The target is a glycosyltransferase family 2 protein from Streptococcus agalactiae, and the sequence used here may be just one domain of it. The site combines several strands, including the one that ends the chain, with neighboring helices and loops. It offers both hydrophobic and charged side chains.

Target sequence: MEKRILVSIIIPIYNSEAYLKECVQSVLQQTHPLIEVILIDDGSTDNSGGICDNLSQEDNRILVFHKKNGGVSSARNLGLDKSTGEFITFVDSDDFVAPNMIEIMLKNLITENADIAEV

The starting design is an 82-residue minibinder: MRRLIDLASEGDYNFLIRRIDYRAVDEEVDLDDYLVLLAFRLEDGATLFIVADEDGERLFHVKEPGSDRVLRAEGIPYTRVR

Here is the predicted structure of the unmutated complex.
Amino acid sequence: MEKRILVSIIIPIYNSEAYLKECVQSVLQQTHPLIEVILIDDGSTDNSGGICDNLSQEDNRILVFHKKNGGVSSARNLGLDKSTGEFITFVDSDDFVAPNMIEIMLKNLITENADIAEV
Amino acid sequence: MRRLIDLASEGDYNFLIRRIDYRAVDEEVDLDDYLVLLAFRLEDGATLFIVADEDGERLFHVKEPGSDRVLRAEGIPYTRVR
Repeated sequence: MEKRILVSIIIPIYNSEAYLKECVQSVLQQTHPLIEVILIDDGSTDNSGGICDNLSQEDNRILVFHKKNGGVSSARNLGLDKSTGEFITFVDSDDFVAPNMIEIMLKNLITENADIAEV
Repeated sequence: MRRLIDLASEGDYNFLIRRIDYRAVDEEVDLDDYLVLLAFRLEDGATLFIVADEDGERLFHVKEPGSDRVLRAEGIPYTRVR
């Protein structure tokens, strides 16, 4: 039931080469299987853009978009434009997420018949 | 059910959100009385606000398209994961 729910995970990225791979790997390791990971490279000047491209070649759930730098809000909104999931969430490129984060949030939403879950 | 099309606030994002239906209640509110946790635009042009009151309770407010008024919103099932 909830396993067939597509969740869009939007990650705005600017000059995050030190953290980005670990962040995305934690997102890919979610126990909830049906995710799309949307990486928005907001005009990075470090190796973040190249890291995004490499990650997308390794996992087909990752979509990468590169834009001119416009700030975190512009990156988030491009991610929203590209998202197709039933649910959406945002993850900062310097965060690490627990493996069951999405599973737990979805179970709570379904149990409470809710449209919004806050962690 | 209305899709989010724009985030109008910054900060940490601790929410998982699907398409939203709401009902505006004809009860005008002053956003300055609340802590705005998240603000986002829906595809009908409305801005929805998730706010906290003095006691930390989560409430919803809405600014409908073409209006300067902020009203109380109902009909949004919501949960906190703890």

All structures and outcomes here come from comparing computer predictions, and none is measured. Each variant is built on the best design so far, called the parent.

At the start, the binder's first and fifth strands make backbone hydrogen bonds with the target's closing stretch, D115 to V119. The first strand also pairs with target I88.

What does L4P do in the binder's opening loop?

Prediction: The variant scores about level with the parent. L4 only grazes target L80 and I88. With proline the pose shifts, P4 rests against target F96, and binder I5 forms a backbone hydrogen bond with that residue. Binder R18 loses its salt bridge to target E86, so gains and losses may cancel. The parent stays.

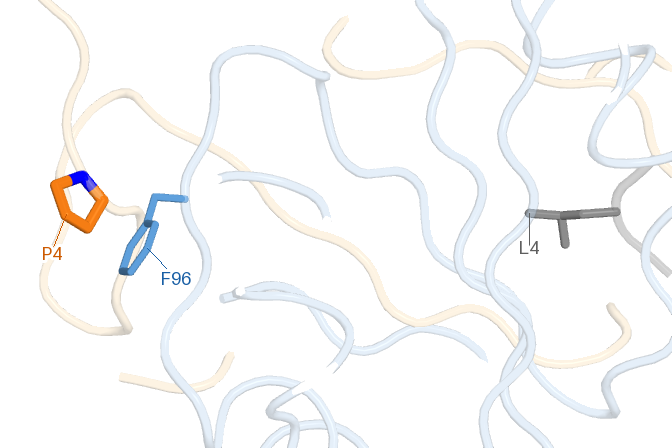
L4P near target F96, with the old binder overlaid on the new pose, the old side chain in gray, the new one in orange and the target in blue. In every panel, a dashed line is a polar contact in that particular model; the text goes by what most predictions agree on, which may be fewer bonds.

How does P77W fare in the fifth strand?

Prediction: It comes out behind. P77 lies against target A114 and D115, and its backbone bonds to D115 and I116. With tryptophan, the binder cannot be placed reliably, so there are no new contacts to read. A bulky ring may suit this small, polar target loop poorly.

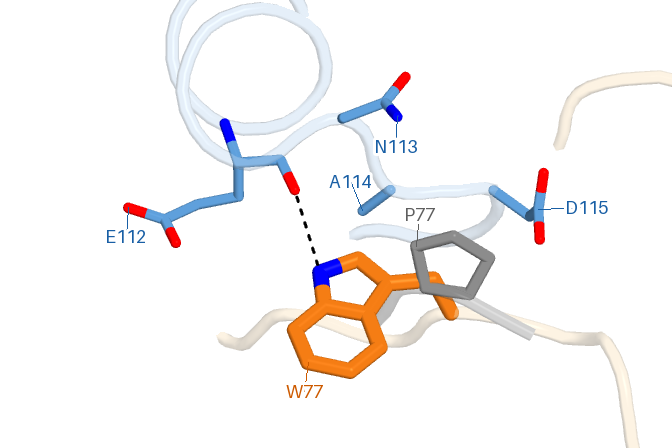
P77W beside target E112, N113, A114 and D115.

What happens when R3Q, L7I and F60W are combined?

Prediction: The modelled interaction gets weaker. In the parent, R3 hydrogen-bonds to target S83, L7 leans on target R76 and F90, and F60 touches target I116. The variant's position is uncertain, and the loss cannot be assigned to any one substitution.

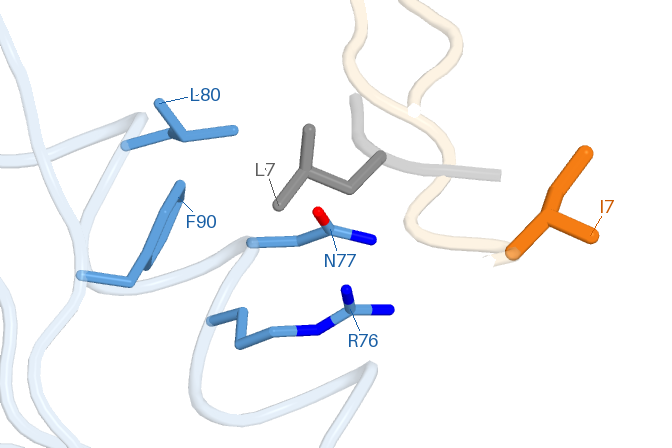
L7I overlaid on the parent's pose, near target R76, N77, L80 and F90.

What about L7F, Y13N and R80Y together?

Prediction: This set scores below the parent. It enlarges the side chain next to target F90 and removes the charge that binder R80 uses to pair with target E118, while binder Y13 has no steady contact to lose. No dependable pose emerges, and the individual effects remain unresolved.

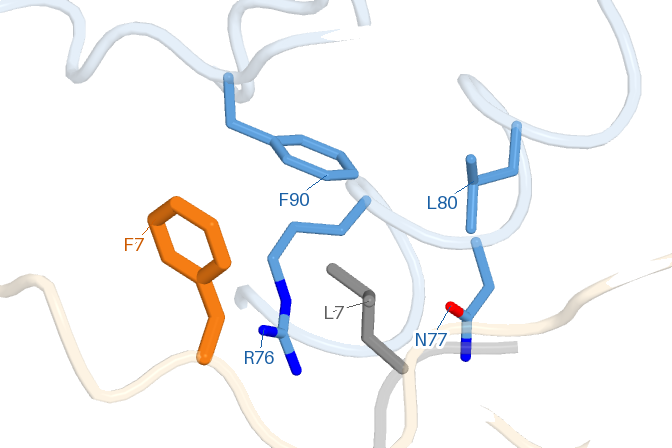
L7F overlaid on the parent's pose, with target R76, N77, L80 and F90.

How does the binder respond to F15V, P77I and R80A?

Prediction: It falls behind the parent. All of these sit in the strands that pair with the target. F15 and R80 both contact target E118, and P77 meets target A114 and D115. Trimming the side chains around E118 could contribute, but the variant's placement is too uncertain to tell.

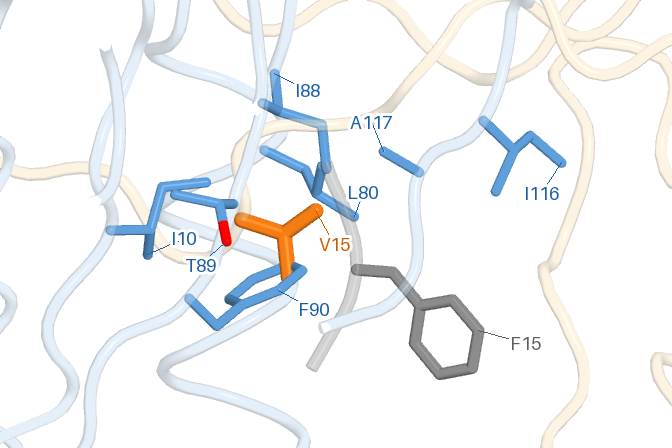
F15V overlaid on the parent's pose, with target residues including I88, T89, F90 and I116.

What does F15L do by itself?

Prediction: The modelled interaction weakens. Binder F15 lies against target E118 and makes a backbone hydrogen bond to target T89, whereas the leucine variant has no settled pose. Since leucine is also hydrophobic, the ring's size or flat shape probably matters.

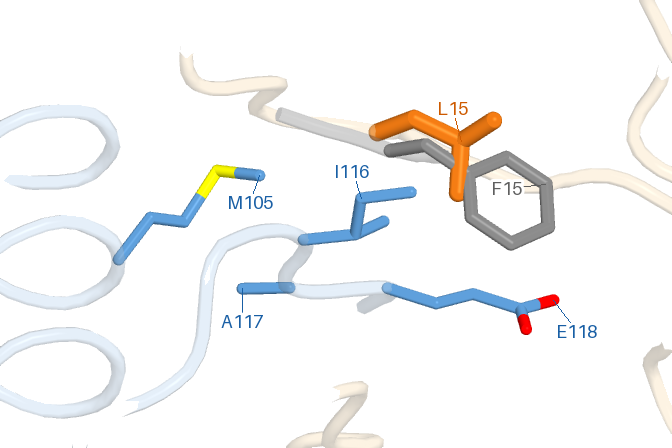
F15L among target M105, I116, A117 and E118.

What is the effect of R18Q, further along the first strand?

Prediction: The variant scores below the parent. R18 forms salt bridges with target E86 and D115 and rests against target F87. Glutamine is polar but shorter and neutral, and the predicted placement becomes unreliable. This acidic patch seems to favor a long, positive side chain.

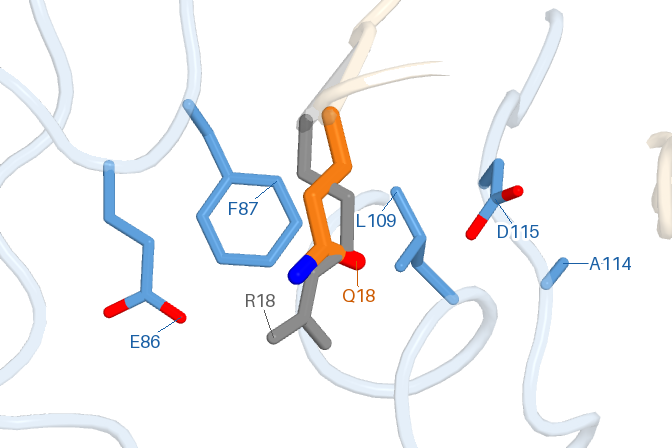
R18Q near target E86, F87 and D115.

How does R58Y play out in the fourth strand?

Prediction: It comes out behind. Binder R58 makes a salt bridge with target E118, which tyrosine cannot reproduce. Losing that charge pair is a plausible cause, though there is no trustworthy new pose to inspect.

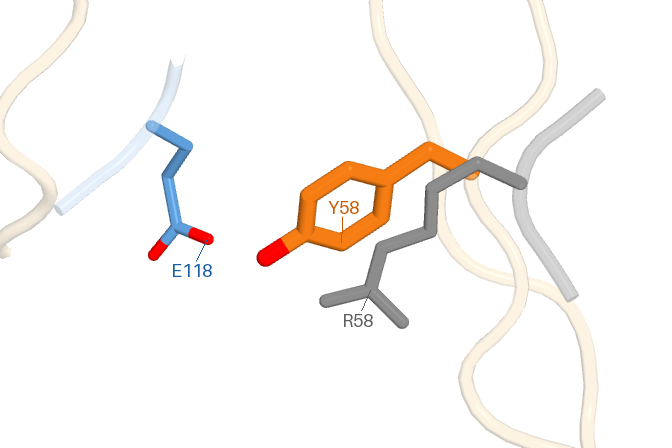
R58Y beside target E118.

What follows from E10Q, L16P and F60D?

Prediction: The modelled interaction gets much weaker. Binder E10 only brushes the target, but L16 nestles among target F87, T89, M105, L106 and L109 and bonds to the backbone of A117. Proline lacks the backbone NH used in strand pairing, and F60D puts a charge where a ring meets target I116. Either could be costly, but neither is tested alone, and the variant has no reliable pose.

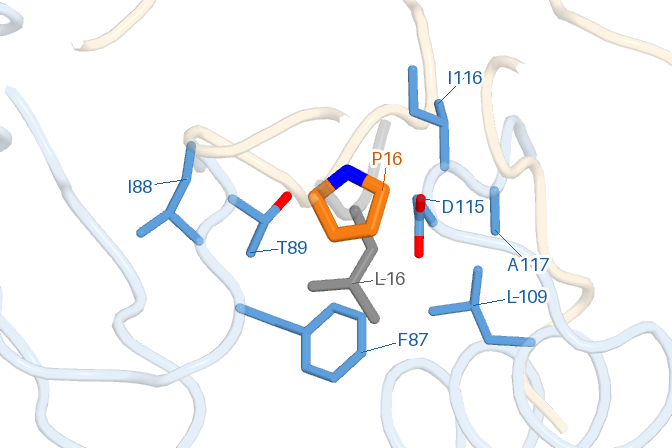
L16P overlaid on the parent's pose, near target F87, T89, L109 and A117.

Where does P77F land?

Prediction: It scores below the parent, which is still the starting design. As with tryptophan, proline's contacts with target A114 and D115 give way to an uncertain placement. Together, these results suggest that aromatic rings fit poorly here.

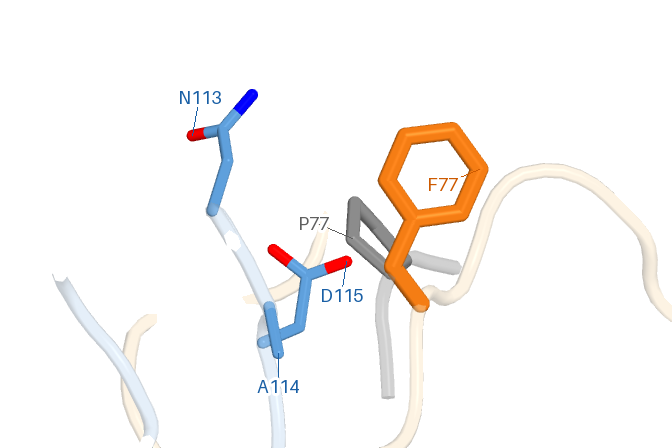
P77F beside target N113, A114 and D115.

What happens with L4P, N14L and P77R in one variant?

Prediction: It comes out far ahead and becomes the parent, carrying all three substitutions forward. Binder L14 keeps the backbone bond that asparagine makes with target V119 and adds hydrophobic contact with M105 and V119. Binder R77 preserves proline's backbone pairing while adding a salt bridge to target D115 and a hydrogen bond to the backbone of N113. A flexible, positive side chain may suit this loop in a way that rings do not.

The pose also shifts, bringing binder P4 against target F96 and V97, while binder R18 loses its salt bridges. L4P alone makes little difference, which points toward the other substitutions or their combination, but none can take sole credit.

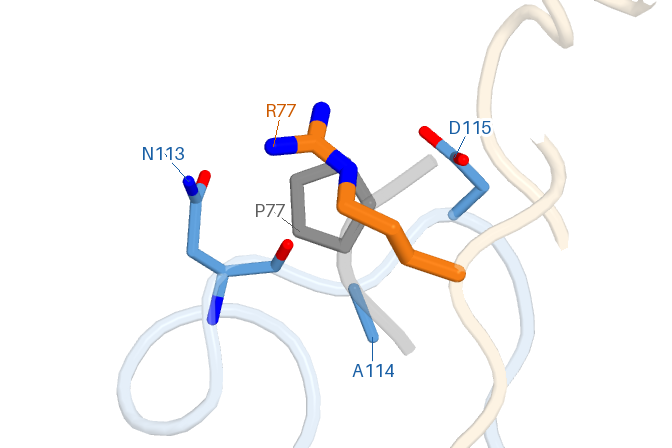
P77R with target N113, A114 and D115.

What does L14E do to this new parent?

Prediction: The variant scores far below it. The backbone bond to target V119 survives, but leucine's side-chain contacts with M105 and V119 disappear. Glutamate touches target M101 and sits near the like-charged D95, and the binder's opening loop loses contacts with target Y19 and F96. Repulsion and lost hydrophobic contact probably both contribute.

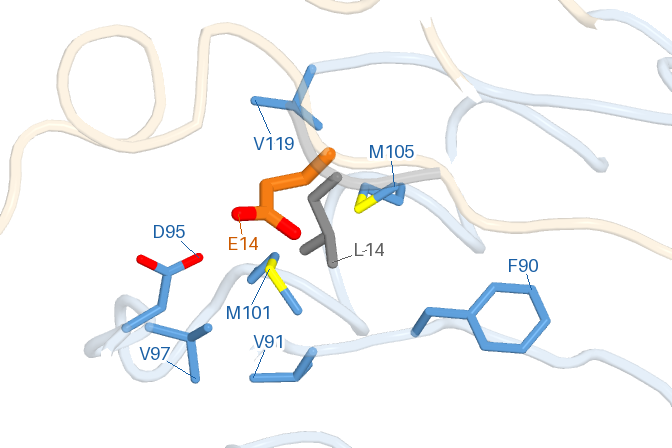
L14E among target D95, V97, M101, M105 and V119.

And what about L14D?

Prediction: The modelled interaction is much weaker than the parent's. Aspartate retains only the backbone bond to target V119, and the opening loop again loses contacts. No close like-charge pairing appears this time, so the simplest reading of both acids is that the patch around target M105 prefers a hydrophobic partner. L14 stays.

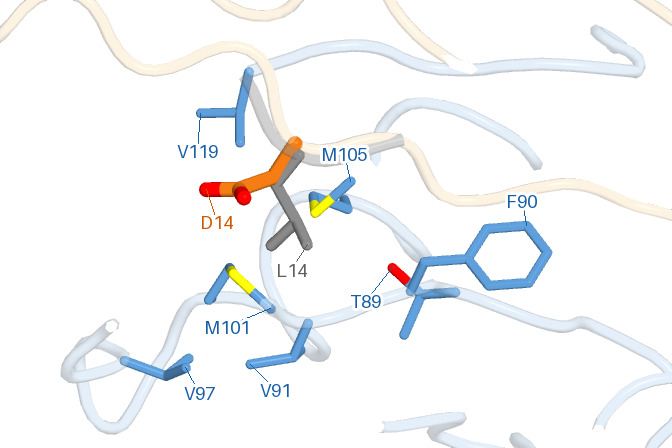
L14D near target V91, M101, M105 and V119.

How does I20K fare in the loop after the first strand?

Prediction: It comes out ahead and is carried forward. Isoleucine touches target I116, whereas lysine forms a salt bridge with target D115. Binder R18 also regains its bridge to D115, and binder R19 picks up contacts with target S83 and T84. The gain may reflect both charge matching and a better-seated loop.

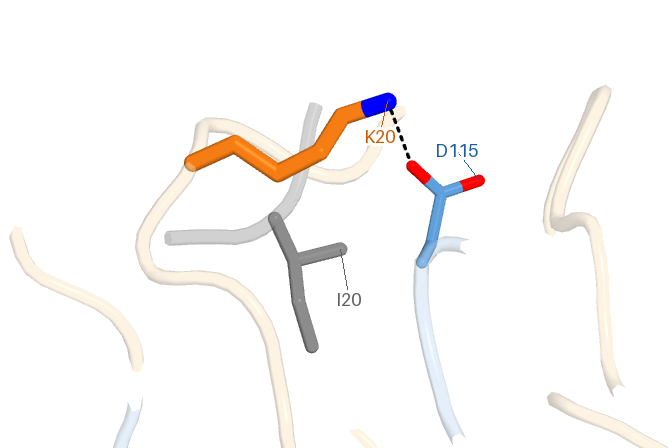
I20K beside target D115, with the old binder overlaid on the new pose.

What do I17V, L48F and E64R do together?

Prediction: The modelled interaction is essentially unchanged, so the parent stays. V17 keeps its backbone bond to target I88 and its contact with I116, but loses isoleucine's side-chain contact with I88, which binder F40 now touches. F48 meets target I116 more fully than leucine does, and binder position 64 has no steady contact either way. These small changes may offset one another.

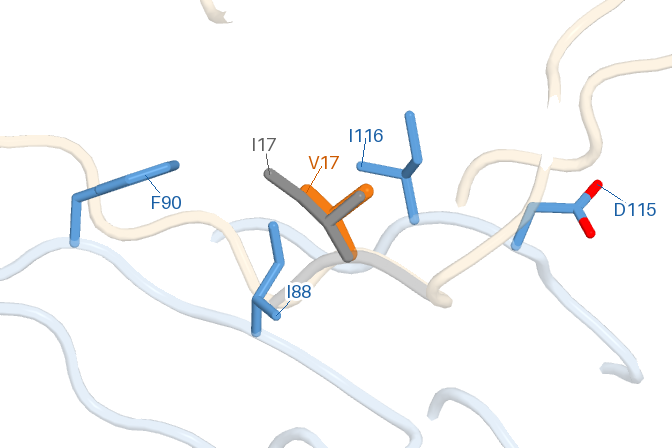
I17V near target I88, F90, D115 and I116.

What does L48F contribute alone, in the third strand?

Prediction: It scores about the same as the parent and is not kept. Phenylalanine turns a glancing touch on target I116 into closer contact. Binder I17, I50, F60, I76 and Y78 already surround that residue, so there may be little left to gain.

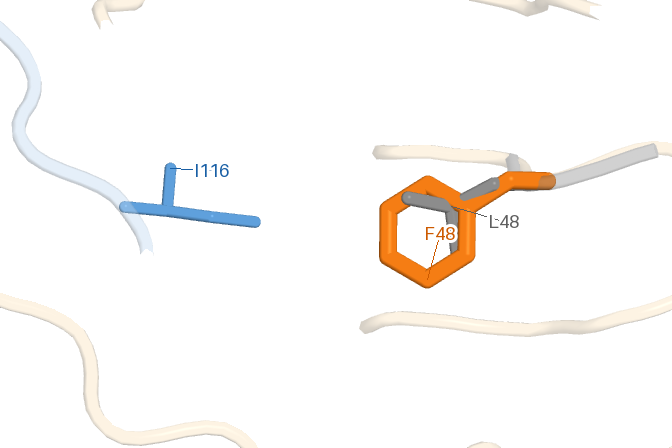
L48F beside target I116.

How do I17V and L48F behave alongside H61F?

Prediction: The variant comes out roughly even, and the parent is retained. V17 again gives up side-chain contact with target I88, while F48 reaches target I116. Neither histidine nor phenylalanine at binder position 61 steadily touches the target. This region appears to tolerate modest hydrophobic swaps.

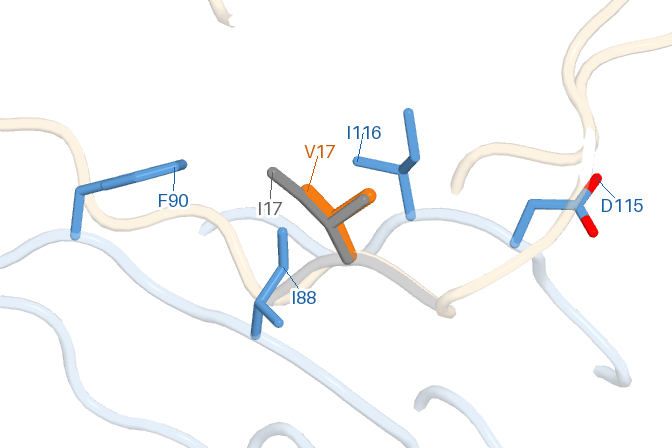
I17V in this combination, with target I88, F90, D115 and I116.

The best design overall carries L4P, N14L, I20K and P77R. It scores far above the start, and its interface is predicted with confidence.

Final sequence: MRRPIDLASEGDYLFLIRRKDYRAVDEEVDLDDYLVLLAFRLEDGATLFIVADEDGERLFHVKEPGSDRVLRAEGIRYTRVR

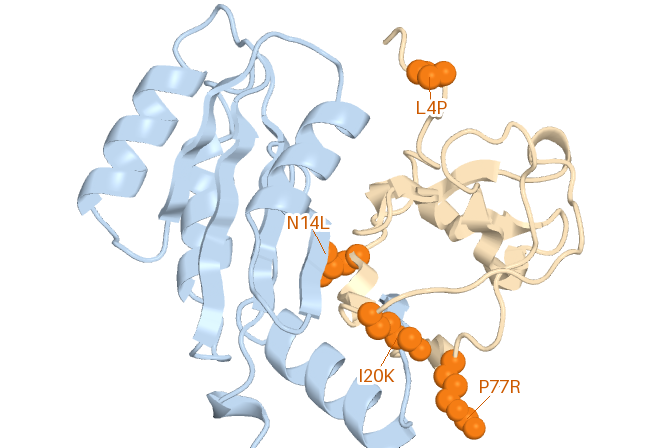
The whole final complex, with the target in pale blue, the binder in pale orange and the side chains that differ from the start as orange spheres.

The predictions favor a binder whose strands at positions 14 to 18 and 77 to 79, extended by V81, pair with the target's D115 to V119 stretch. On that framework, they favor leucines at binder positions 14 and 16 against the hydrophobic patch around target M105, an aromatic ring at 15, and a hydrophobic cluster around target I116. In the final model, binder L38 and F40 also cover target F90, while P4 is no longer among the steady contacts.

Around this core, the predictions favor positive side chains facing the target's acids: binder R18 and K20 at D115, and binder R58 at E118. Arginine also fits at binder position 77, though it is never tested alone and its salt bridge does not persist in the final model. They disfavor acids at binder position 14, aromatic rings at 77, and the neutral replacements tried at 18 and 58. Proline at 16 and aspartate at 60 look risky too, on evidence from a combined variant, and extra bulk near target I116 at binder position 48 brings no predicted gain.